Antibody variants against Entamoeba POP5

How does an antibody cover an oily patch that has acids along its border? Burying hydrocarbon is favorable, but taking water away from a carboxylate is costly unless something replaces its hydrogen bonds. That was the problem posed by this site on the ribonuclease P/MRP protein subunit POP5 from Entamoeba, where a helix lay among loops bearing isoleucines, prolines and acidic residues.

The target sequence: MVRVKSRYLLIHAVPSGIGEPIDIAKGEFQTLIVAGVRQLYGIFGAGCCLKTGIIYTNWLKTGIVIIKCRFERLNMIKTTMKYFGSERLPFPFKMNVVHVSGTIRSCKREAIKYDSRATF

The starting antibody Fv: VH: QVQLVQSGAEVKKPGASVKVSCKAFGYTFIKYSIHWVRQAPGQGLEWVGWIYIAIPLINYAQKFQGRVTMTRDTSISTAYMELSRLRSDDTAVYYCARARTFFSPLDIWGQGTMVTVSS VL: DIQMTQSPSSVSASVGDRVTIACRASESVEKFLNWYQQRPGKAPQLLIYAADRLQSGVPSRFSGSGSGTDFTLTINSLQPEDFATYYCQQSYSLSSTFGGGTKLEIK

The two are predicted to dock like this:
């Protein structure tokens, strides 16, 4: 059997707006990811992103987010994050993918550099 | 200044439709969502649905599925809610509200539009 | 849909009193719980978001607490302008819901 490979993306979200903290529920963020993929890749692409998992969020303090996706979807997800805050995806923040790893442990270790209070 | 200004009161008969407008001022309209919330006389707040302006994305409360349509016109920074097949228990004040994030919290509210449904 | 239950439905209190209003969710909403104040004849106004964070311009006598399913709004030292109806709202689900409201009346 072929093993399903996963990737973990460490993202630093930078809000653009009036400067107040933004808190986004995991379901809300999942919807934005799917909407972004649909906008860039069409309805077929959006269906492929339903399996994206939201592992960790700290929107209010650090903007650090960890998501999990299948390896085959990694580049599509990375590209979608790159376009957040652009004219193509005019959401009110930018998403900087700062680390990608095959394990959650490696991703958590890197995340502590940005979010020293994180408990996973 | 950031504000939402709604259209005036409406009186309708059962079976008709109503379309309420909500014009945005002082912020970038396409970066936010608009929620619609109603309040029957003497009653609490009832969420009707939201529209995220840019795409758009839309979500309706199950109770209103099939009767409500939310649209927008980005050229005039205006959101709309249309409710069809009106009945007397649709009599309420209808509010539009901007979500600070995509979907919550509702940080800016319109003044409300009274919709009265009577024979 | 996530059901939001507020209690009490009404409370009578005097200026200077401490008042606590409860809100319970039928399933966990984490900290995605907002509180609104509605004065008679006015639109609601955002009071607290993320369960315990004060909206800009809200007096410090207001505070929120809770996580998961049980939440409270507390007013320390009630003022005349605080007599209003208070609503909780979960924003965890894409299909948001409000509590039934708590009417705060002058004794």
């Amino acid at each position: 059997m072929v093993r399903v490979k996963s990737r973990y993306l460490l993202i630093h979200a930078v809000p653009s707006g009036i400067g107040e903290p933004i808190d986004i529920a995991k379901g809300e963020f999942q919807t934005l990811i799917v909407a972004g993929v649909r906008q860039l890749y069409g309805i077929f692409g959006a269906g492929c992103c339903l399996k994206t998992g939201i592992i960790y969020t700290n929107w209010l303090k650090t903007g650090i987010v960890i998501i999990k996706c299948r390896f085959e979807r990694l580049n599509m997800i990375k590209t979608t994050m790159k376009y957040f805050g652009s004219e193509r995806l005019p959401f009110p923040f930018k998403m900087n993918v700062v680390h990608v790893s095959g394990t959650i442990r490696s991703c958590k270790r890197e995340a502590i550099k940005y979010d020293s209070r994180a408990t996973f | 200044q950031v504000q939402l200004v709604q259209s005036g009161a409406e009186v309708k008969k059962p079976g008709a439709s109503v379309k309420v407008s909500c014009k945005a001022f002082g912020y970038t309209f396409i970066k936010y969502s608009i929620h619609w919330v109603r309040q029957a006389p003497g009653q609490g707040l009832e969420w009707v649905g939201w529209i995220y302006i840019a795409i758009p994305l839309i979500n309706y409360a199950q109770k209103f599925q099939g009767r409500v349509t939310m649209t927008r016109d980005t050229s005039i920074s205006t959101a709309y809610m249309e409710l069809s097949r009106l009945r007397s228990d649709d009599t309420a004040v209808y509010y539009c509200a901007r979500a600070r994030t995509f979907f919550s919290p509702l940080d800016i509210w319109g003044q409300g539009t009274m919709v009265t449904v009577s024979s | 849909d996530i059901q939001m239950t507020q209690s009490p439905s009404s409370v009578s209190a005097s200026v200077g009193d401490r008042v606590t209003i409860a809100c319970r969710a039928s399933e966990s909403v984490e900290k995605f719980l907002n509180w609104y104040q509605q004065r008679p004849g006015k639109a609601p106004q955002l009071l607290i978001y993320a369960a315990d964070r004060l909206q800009s311009g809200v007096p410090s006598r207001f505070s929120g607490s809770g996580s998961g399913t049980d939440f409270t709004l507390t007013i320390n030292s009630l003022q005349p302008e605080d007599f209003a109806t208070y609503y909780c709202q979960q924003s965890y689900s894409l299909s948001s819901t409000f509590g039934g409201g708590t009417k705060l009346e002058i004794k």

All the complexes were computer models, and every binding outcome was a prediction drawn from them, with nothing measured. Residues are numbered sequentially along each chain, not by an antibody scheme.

At the start, the second heavy-chain binding loop, CDR-H2, lay against target Pro90, Phe91 and Ala35. CDR-H3 reached the hydrophobic cluster around target Leu32, along with the acids Glu20 and Glu28. The light chain covered target Asp23 to Ala25 and part of the helix.

Mutant 1. When heavy-chain T101N was made in this binder, predicted binding went down. Thr101, in CDR-H3, had rested against target Ile22, and the asparagine version could not be placed reliably. Asparagine lacks threonine's methyl group and branched shape, which may have made it a poorer neighbor for isoleucine. The start remained the working design.

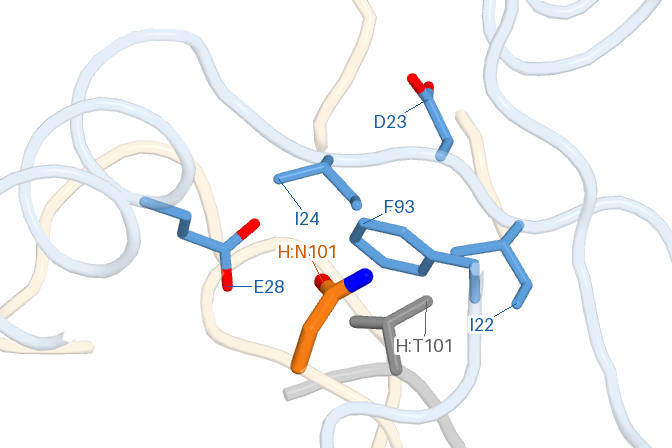
Heavy-chain T101N overlaid on the earlier pose, with the old side chain gray, the new one orange, and target residues including Ile22 and Glu28 blue. Here and below, any dashes link polar atoms that lie close in one sampled model; the text counts only contacts that most of the models share.

Mutant 2. Next came heavy-chain K31W + R100H, and the predicted call was much weaker binding. Lys31, in CDR-H1, had only grazed target Ser16, Pro90 and Pro92, while Arg100, in CDR-H3, had formed a salt bridge with target Glu20. No dependable pose emerged for the mutant. A short, mostly neutral histidine would struggle to keep that bridge, and tryptophan may have been too bulky, but the two effects could not be separated.

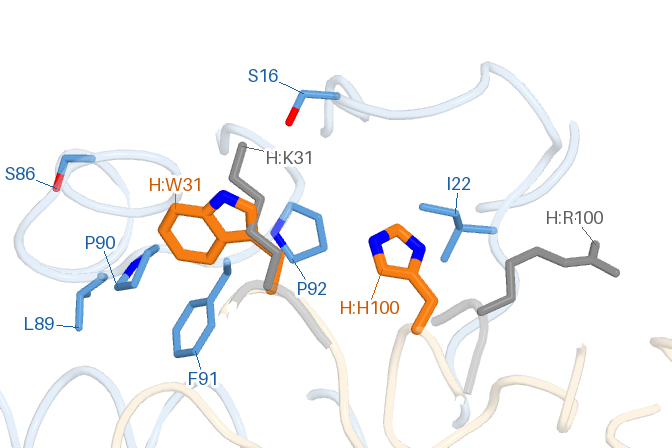
Heavy-chain K31W + R100H laid onto the earlier pose, with target Ser16, Ile22, Pro90 and Pro92.

Mutant 3. The thing to know about light-chain F32M is that it weakened the modeled interaction. Phe32, in CDR-L1, had lain across target Asp23, Ile24 and Ala25, and with methionine the arrangement became uncertain. Methionine is also hydrophobic, so this target loop perhaps needed the flat face of a ring.

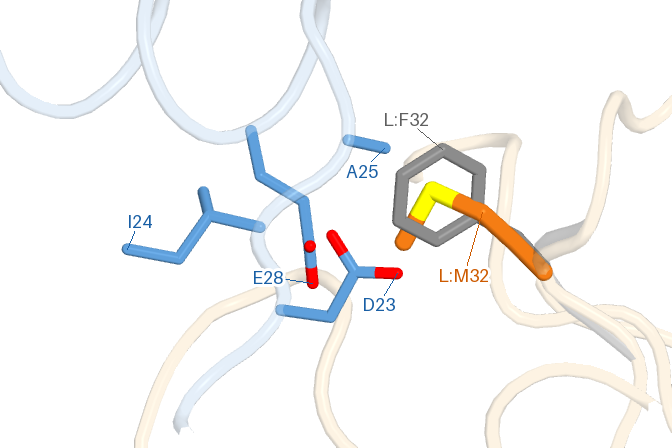
Light-chain F32M superimposed on the earlier pose beside target Asp23, Ile24 and Ala25.

Mutant 4. The binder carrying light-chain F32N underperformed the working design in predicted binding. No trustworthy contacts replaced those of the ring with target Asp23 to Ala25. A small polar amide presumably covered too little of that loop, and phenylalanine stayed.

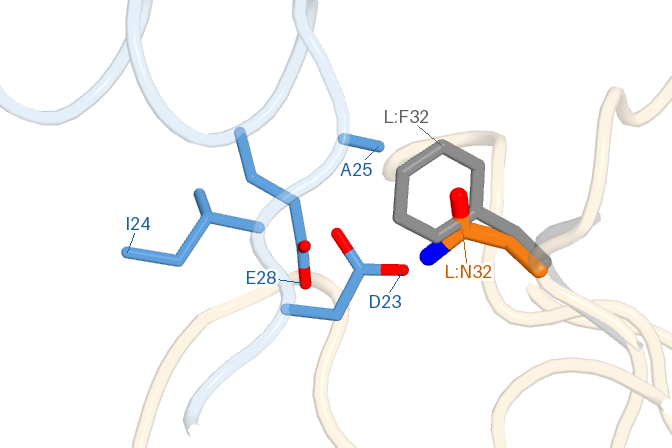
Light-chain F32N on the earlier pose, with target Asp23, Ile24, Ala25 and Glu28.

Mutant 5. With heavy-chain F102L in place, predicted binding went up. This CDR-H3 phenylalanine had touched target Ile24, Leu32, Phe91, Pro92 and Phe93. Leucine kept only Leu32, and light-chain Leu94 lost its contact with target Glu28, so the contacts did not explain the gain. Possibly leucine fitted the hydrophobic cluster with less strain. This mutant became the working design.

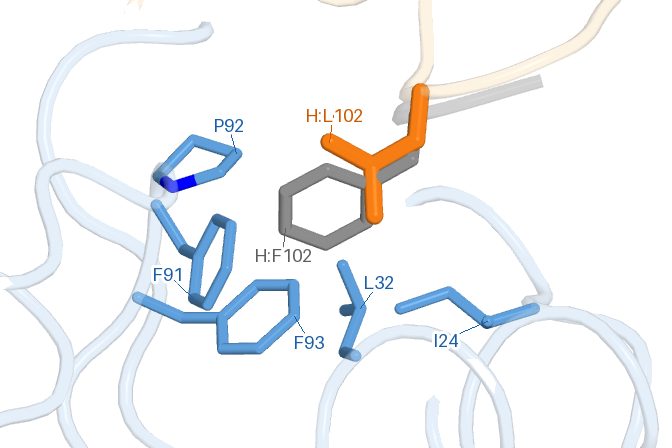
Heavy-chain F102L among target Ile24, Leu32, Phe91, Pro92 and Phe93.

Mutant 6. For heavy-chain F103K + S104Q, the prediction was sharply reduced binding. In CDR-H3, Phe103 had leaned on target Glu28, while Ser104 had no consistent partner. Lysine near a glutamate sounds attractive, yet the mutant found no convincing pose. Lost nonpolar surface or crowding by glutamine could have been responsible, and neither change was kept.

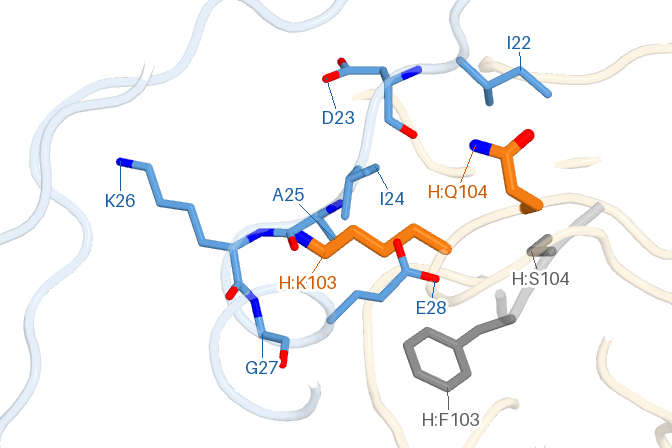
Heavy-chain F103K + S104Q overlaid on the earlier pose along target Ile22 to Glu28.

Mutant 7. The point about heavy-chain R100W + T101R is that it left the predicted interaction about as strong as before. In the working design, both positions now rested on target Ile22. Arg101 preserved that contact, presumably through its hydrocarbon stem, whereas Trp100 merely brushed target Ile18 and Glu20. Heavy-chain Leu102 picked up target Ile24, and light-chain Leu94 regained target Glu28. Gains and losses may have canceled, and the pair was not carried forward.

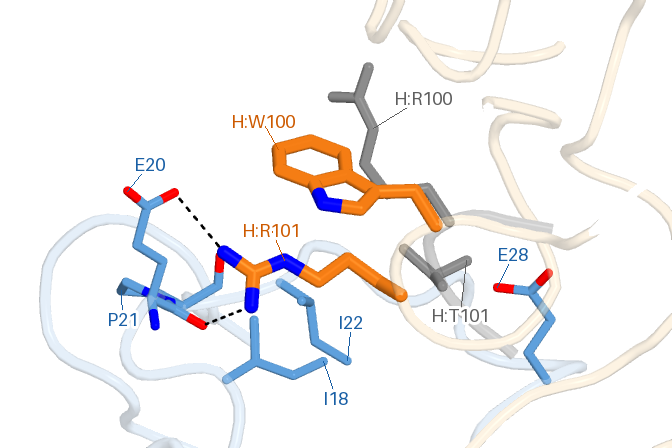
Heavy-chain R100W + T101R with target Ile18, Glu20, Ile22 and Glu28.

Mutant 8. Here the binder carried heavy-chain L102V, and it fell far below the working design in computed binding. Leucine had reached Leu32 on the target helix, but valine gave no reliable placement. Valine is a carbon shorter and branches next to the backbone, so it probably could not span the gap. Going smaller had helped only as far as leucine.

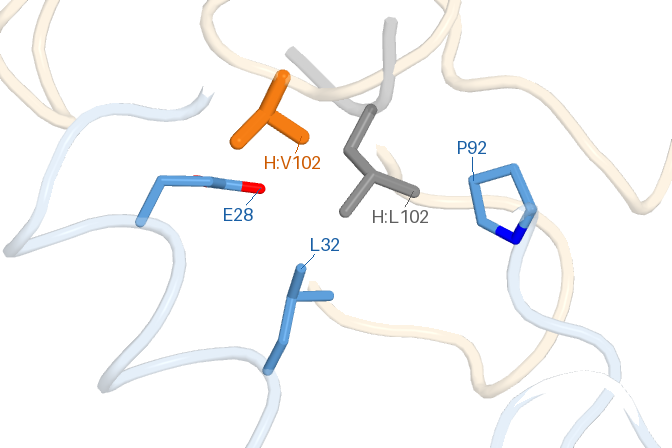
Heavy-chain L102V with target Glu28, Leu32 and Pro92.

Mutant 9. When light-chain F32E was made, predicted binding dropped steeply. The ring's contacts with target Asp23, Ile24 and Ala25 gave way to an unsettled model. Glutamate both removed the flat surface and brought negative charge toward Asp23, a plausible reason for so large a loss.

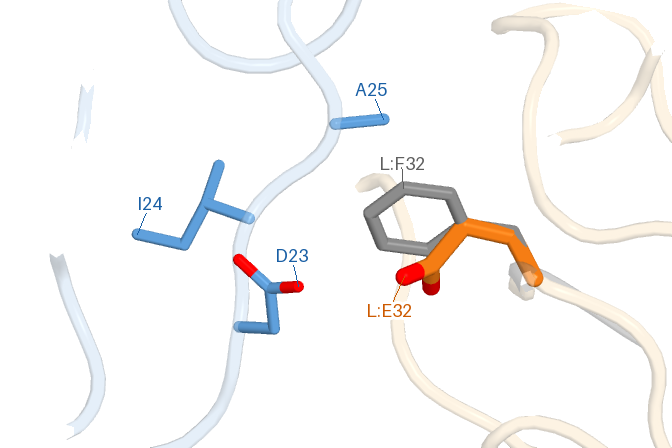
Light-chain F32E laid onto the earlier pose next to target Asp23, Ile24 and Ala25.

Mutant 10. Then came light-chain F32H, and the predicted call was essentially unchanged binding. Histidine lay on target Asp23, Ile24 and Ala25, as phenylalanine had. Set beside methionine, asparagine and glutamate, this suggested that an aromatic ring mattered more here than hydrophobicity alone. The working design kept phenylalanine.

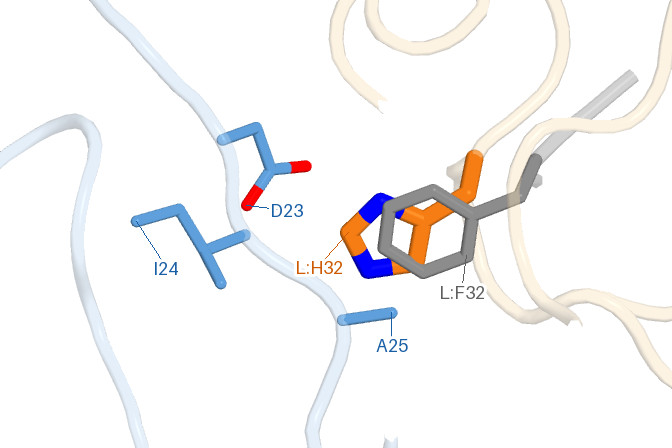
Light-chain F32H beside target Asp23, Ile24 and Ala25.

Mutant 11. What to know about heavy-chain L102E is that it greatly weakened the modeled interaction. Leucine had met target Leu32, whereas the glutamate mutant could not be positioned with confidence. A carboxylate here would likely have to shed water among nonpolar groups while facing repulsion from target Glu28. Leucine stayed.

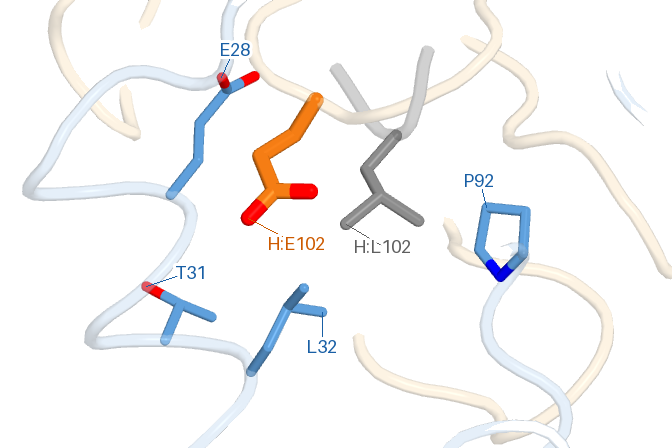
Heavy-chain L102E superimposed on the earlier pose, with target Glu28, Thr31, Leu32 and Pro92.

Mutant 12. The binder bearing heavy-chain Y52K + I55M trailed the working design by a wide margin in predicted binding. Both original CDR-H2 residues had pressed against target Phe91, and Tyr52 had also hydrogen-bonded to the backbone of target Pro90. The mutant had no credible pose. Lysine would be a poor substitute for a ring that both packs and positions a hydroxyl, although this pair alone could not assign the blame.

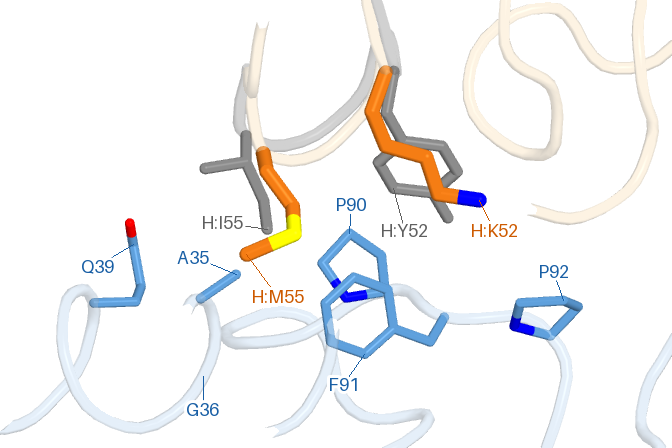
Heavy-chain Y52K + I55M on the earlier pose, with target Ala35, Gln39, Pro90 and Phe91.

Mutant 13. With heavy-chain I55M + R100K, predicted binding rose. Met55 kept isoleucine's contact with target Phe91 and extended to Ala35 and Gln39 on the helix, as a longer, flexible side chain can. Lys100 lay against target Ile22 just as arginine had, and heavy-chain Phe103 gained target Gly27. Neither change was tested alone, but the result pointed to Y52K as the likelier culprit in the previous mutant. Both I55M and R100K entered the working design.

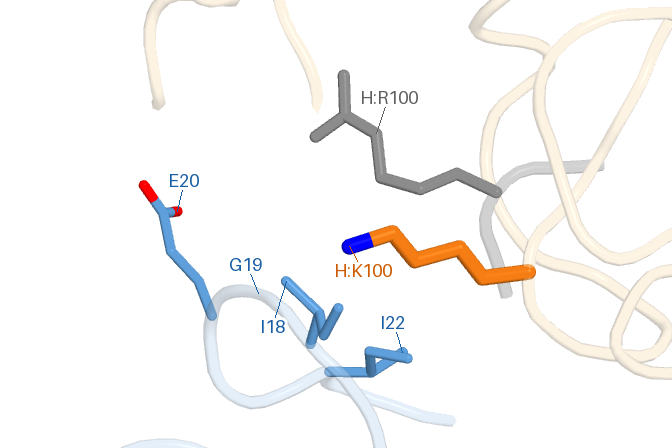
Heavy-chain R100K with target Ile18, Gly19, Glu20 and Ile22.

Mutant 14. For heavy-chain P56D + F103M, the predicted call was enhanced binding. Position 56, in CDR-H2, had no steady target contact as either proline or aspartate. Met103 retained phenylalanine's packing and backbone hydrogen bond with target Glu28 but lost Gly27. Meanwhile, light-chain Tyr92 gained target Ala25, and light-chain Leu94 gained target Glu28. The slimmer methionine may have let the light chain settle closer, or replacing proline may have relaxed CDR-H2. The two changes were carried forward together.

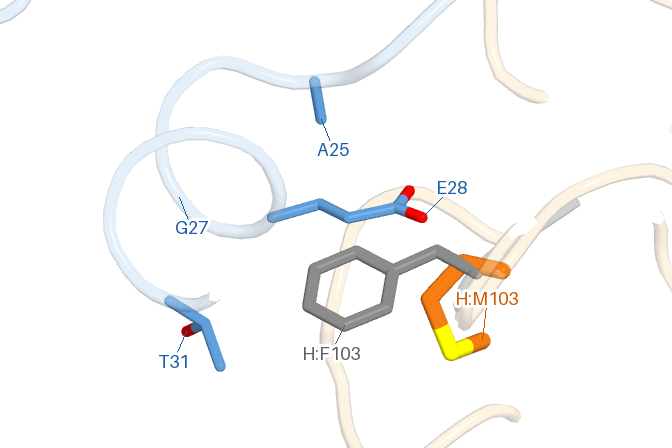
Heavy-chain F103M with target Ala25, Gly27, Glu28 and Thr31.

Mutant 15. The thing to know about heavy-chain K31Y is that it strengthened the predicted interaction. Lysine had only skimmed target Ser16 and Pro90, whereas tyrosine nestled against Gly17, Ile18, Pro90, Phe91 and Pro92. Its ring apparently filled an underused space between two target loops. Heavy-chain Lys100 also gained packing against target Ile18 and a hydrogen bond to its backbone, while heavy-chain Thr101 lost touch with target Ile24. The change was kept.

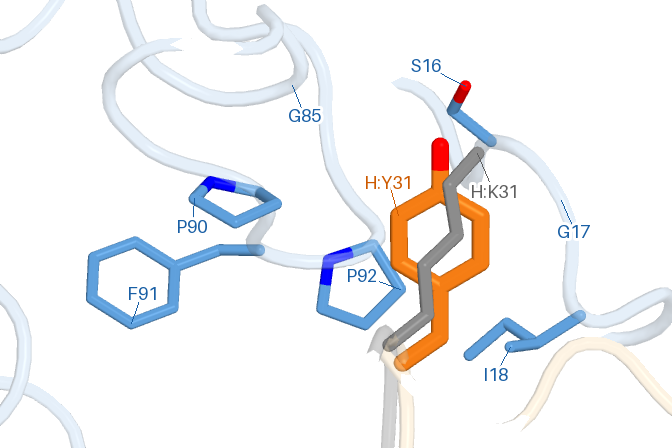
Heavy-chain K31Y among target Gly17, Ile18, Pro90, Phe91 and Pro92.

That last mutant was the best overall, with a confidently modeled interface and predicted binding far better than the start. It carried heavy-chain K31Y + I55M + P56D + R100K + F102L + F103M and an unchanged light chain.

Its sequence: VH: QVQLVQSGAEVKKPGASVKVSCKAFGYTFIYYSIHWVRQAPGQGLEWVGWIYIAMDLINYAQKFQGRVTMTRDTSISTAYMELSRLRSDDTAVYYCARAKTLMSPLDIWGQGTMVTVSS VL: DIQMTQSPSSVSASVGDRVTIACRASESVEKFLNWYQQRPGKAPQLLIYAADRLQSGVPSRFSGSGSGTDFTLTINSLQPEDFATYYCQQSYSLSSTFGGGTKLEIK

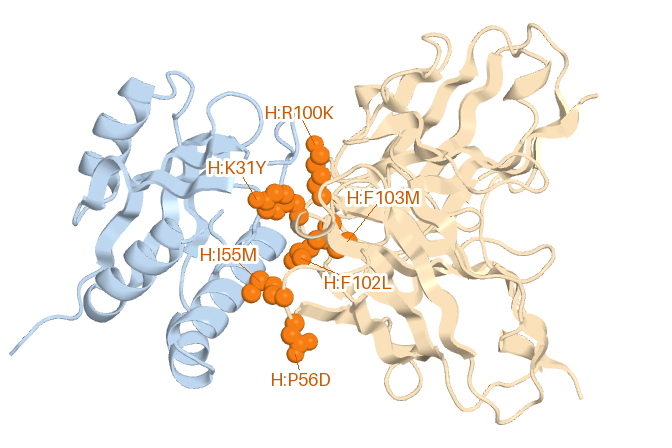
The whole final complex, with the target pale blue, the binder pale orange, and side chains that differ from the start as orange spheres.

So what did this target want? Around its Pro90 to Pro92 loop, the predictions favored tyrosines at heavy-chain 31 and 52, with methionine at heavy-chain 55 reaching across to the helix. Against target Leu32, they favored leucine at heavy-chain 102 over a larger ring or a shorter branch. Over target Asp23 to Ala25, they favored a flat ring at light-chain 32, either phenylalanine or histidine.

The polar border was met with hydrogen bonds. In the final model, target Glu28 was held by heavy-chain Thr101 and the backbones of Leu102 and Met103, while heavy-chain Lys100 bonded to the target backbone at Ile18 and Glu20. The evidence for heavy-chain Met55, Asp56, Lys100 and Met103 came only from paired changes.

The predictions argued against glutamate or valine at heavy-chain 102, asparagine at heavy-chain 101, and giving up the ring at light-chain 32, especially for an acid. Less certainly, they argued against lysine at heavy-chain 52 or 103. Overall, they favored well-fitted rings and nonpolar side chains over the oily patch, with hydrogen bonds at its edge.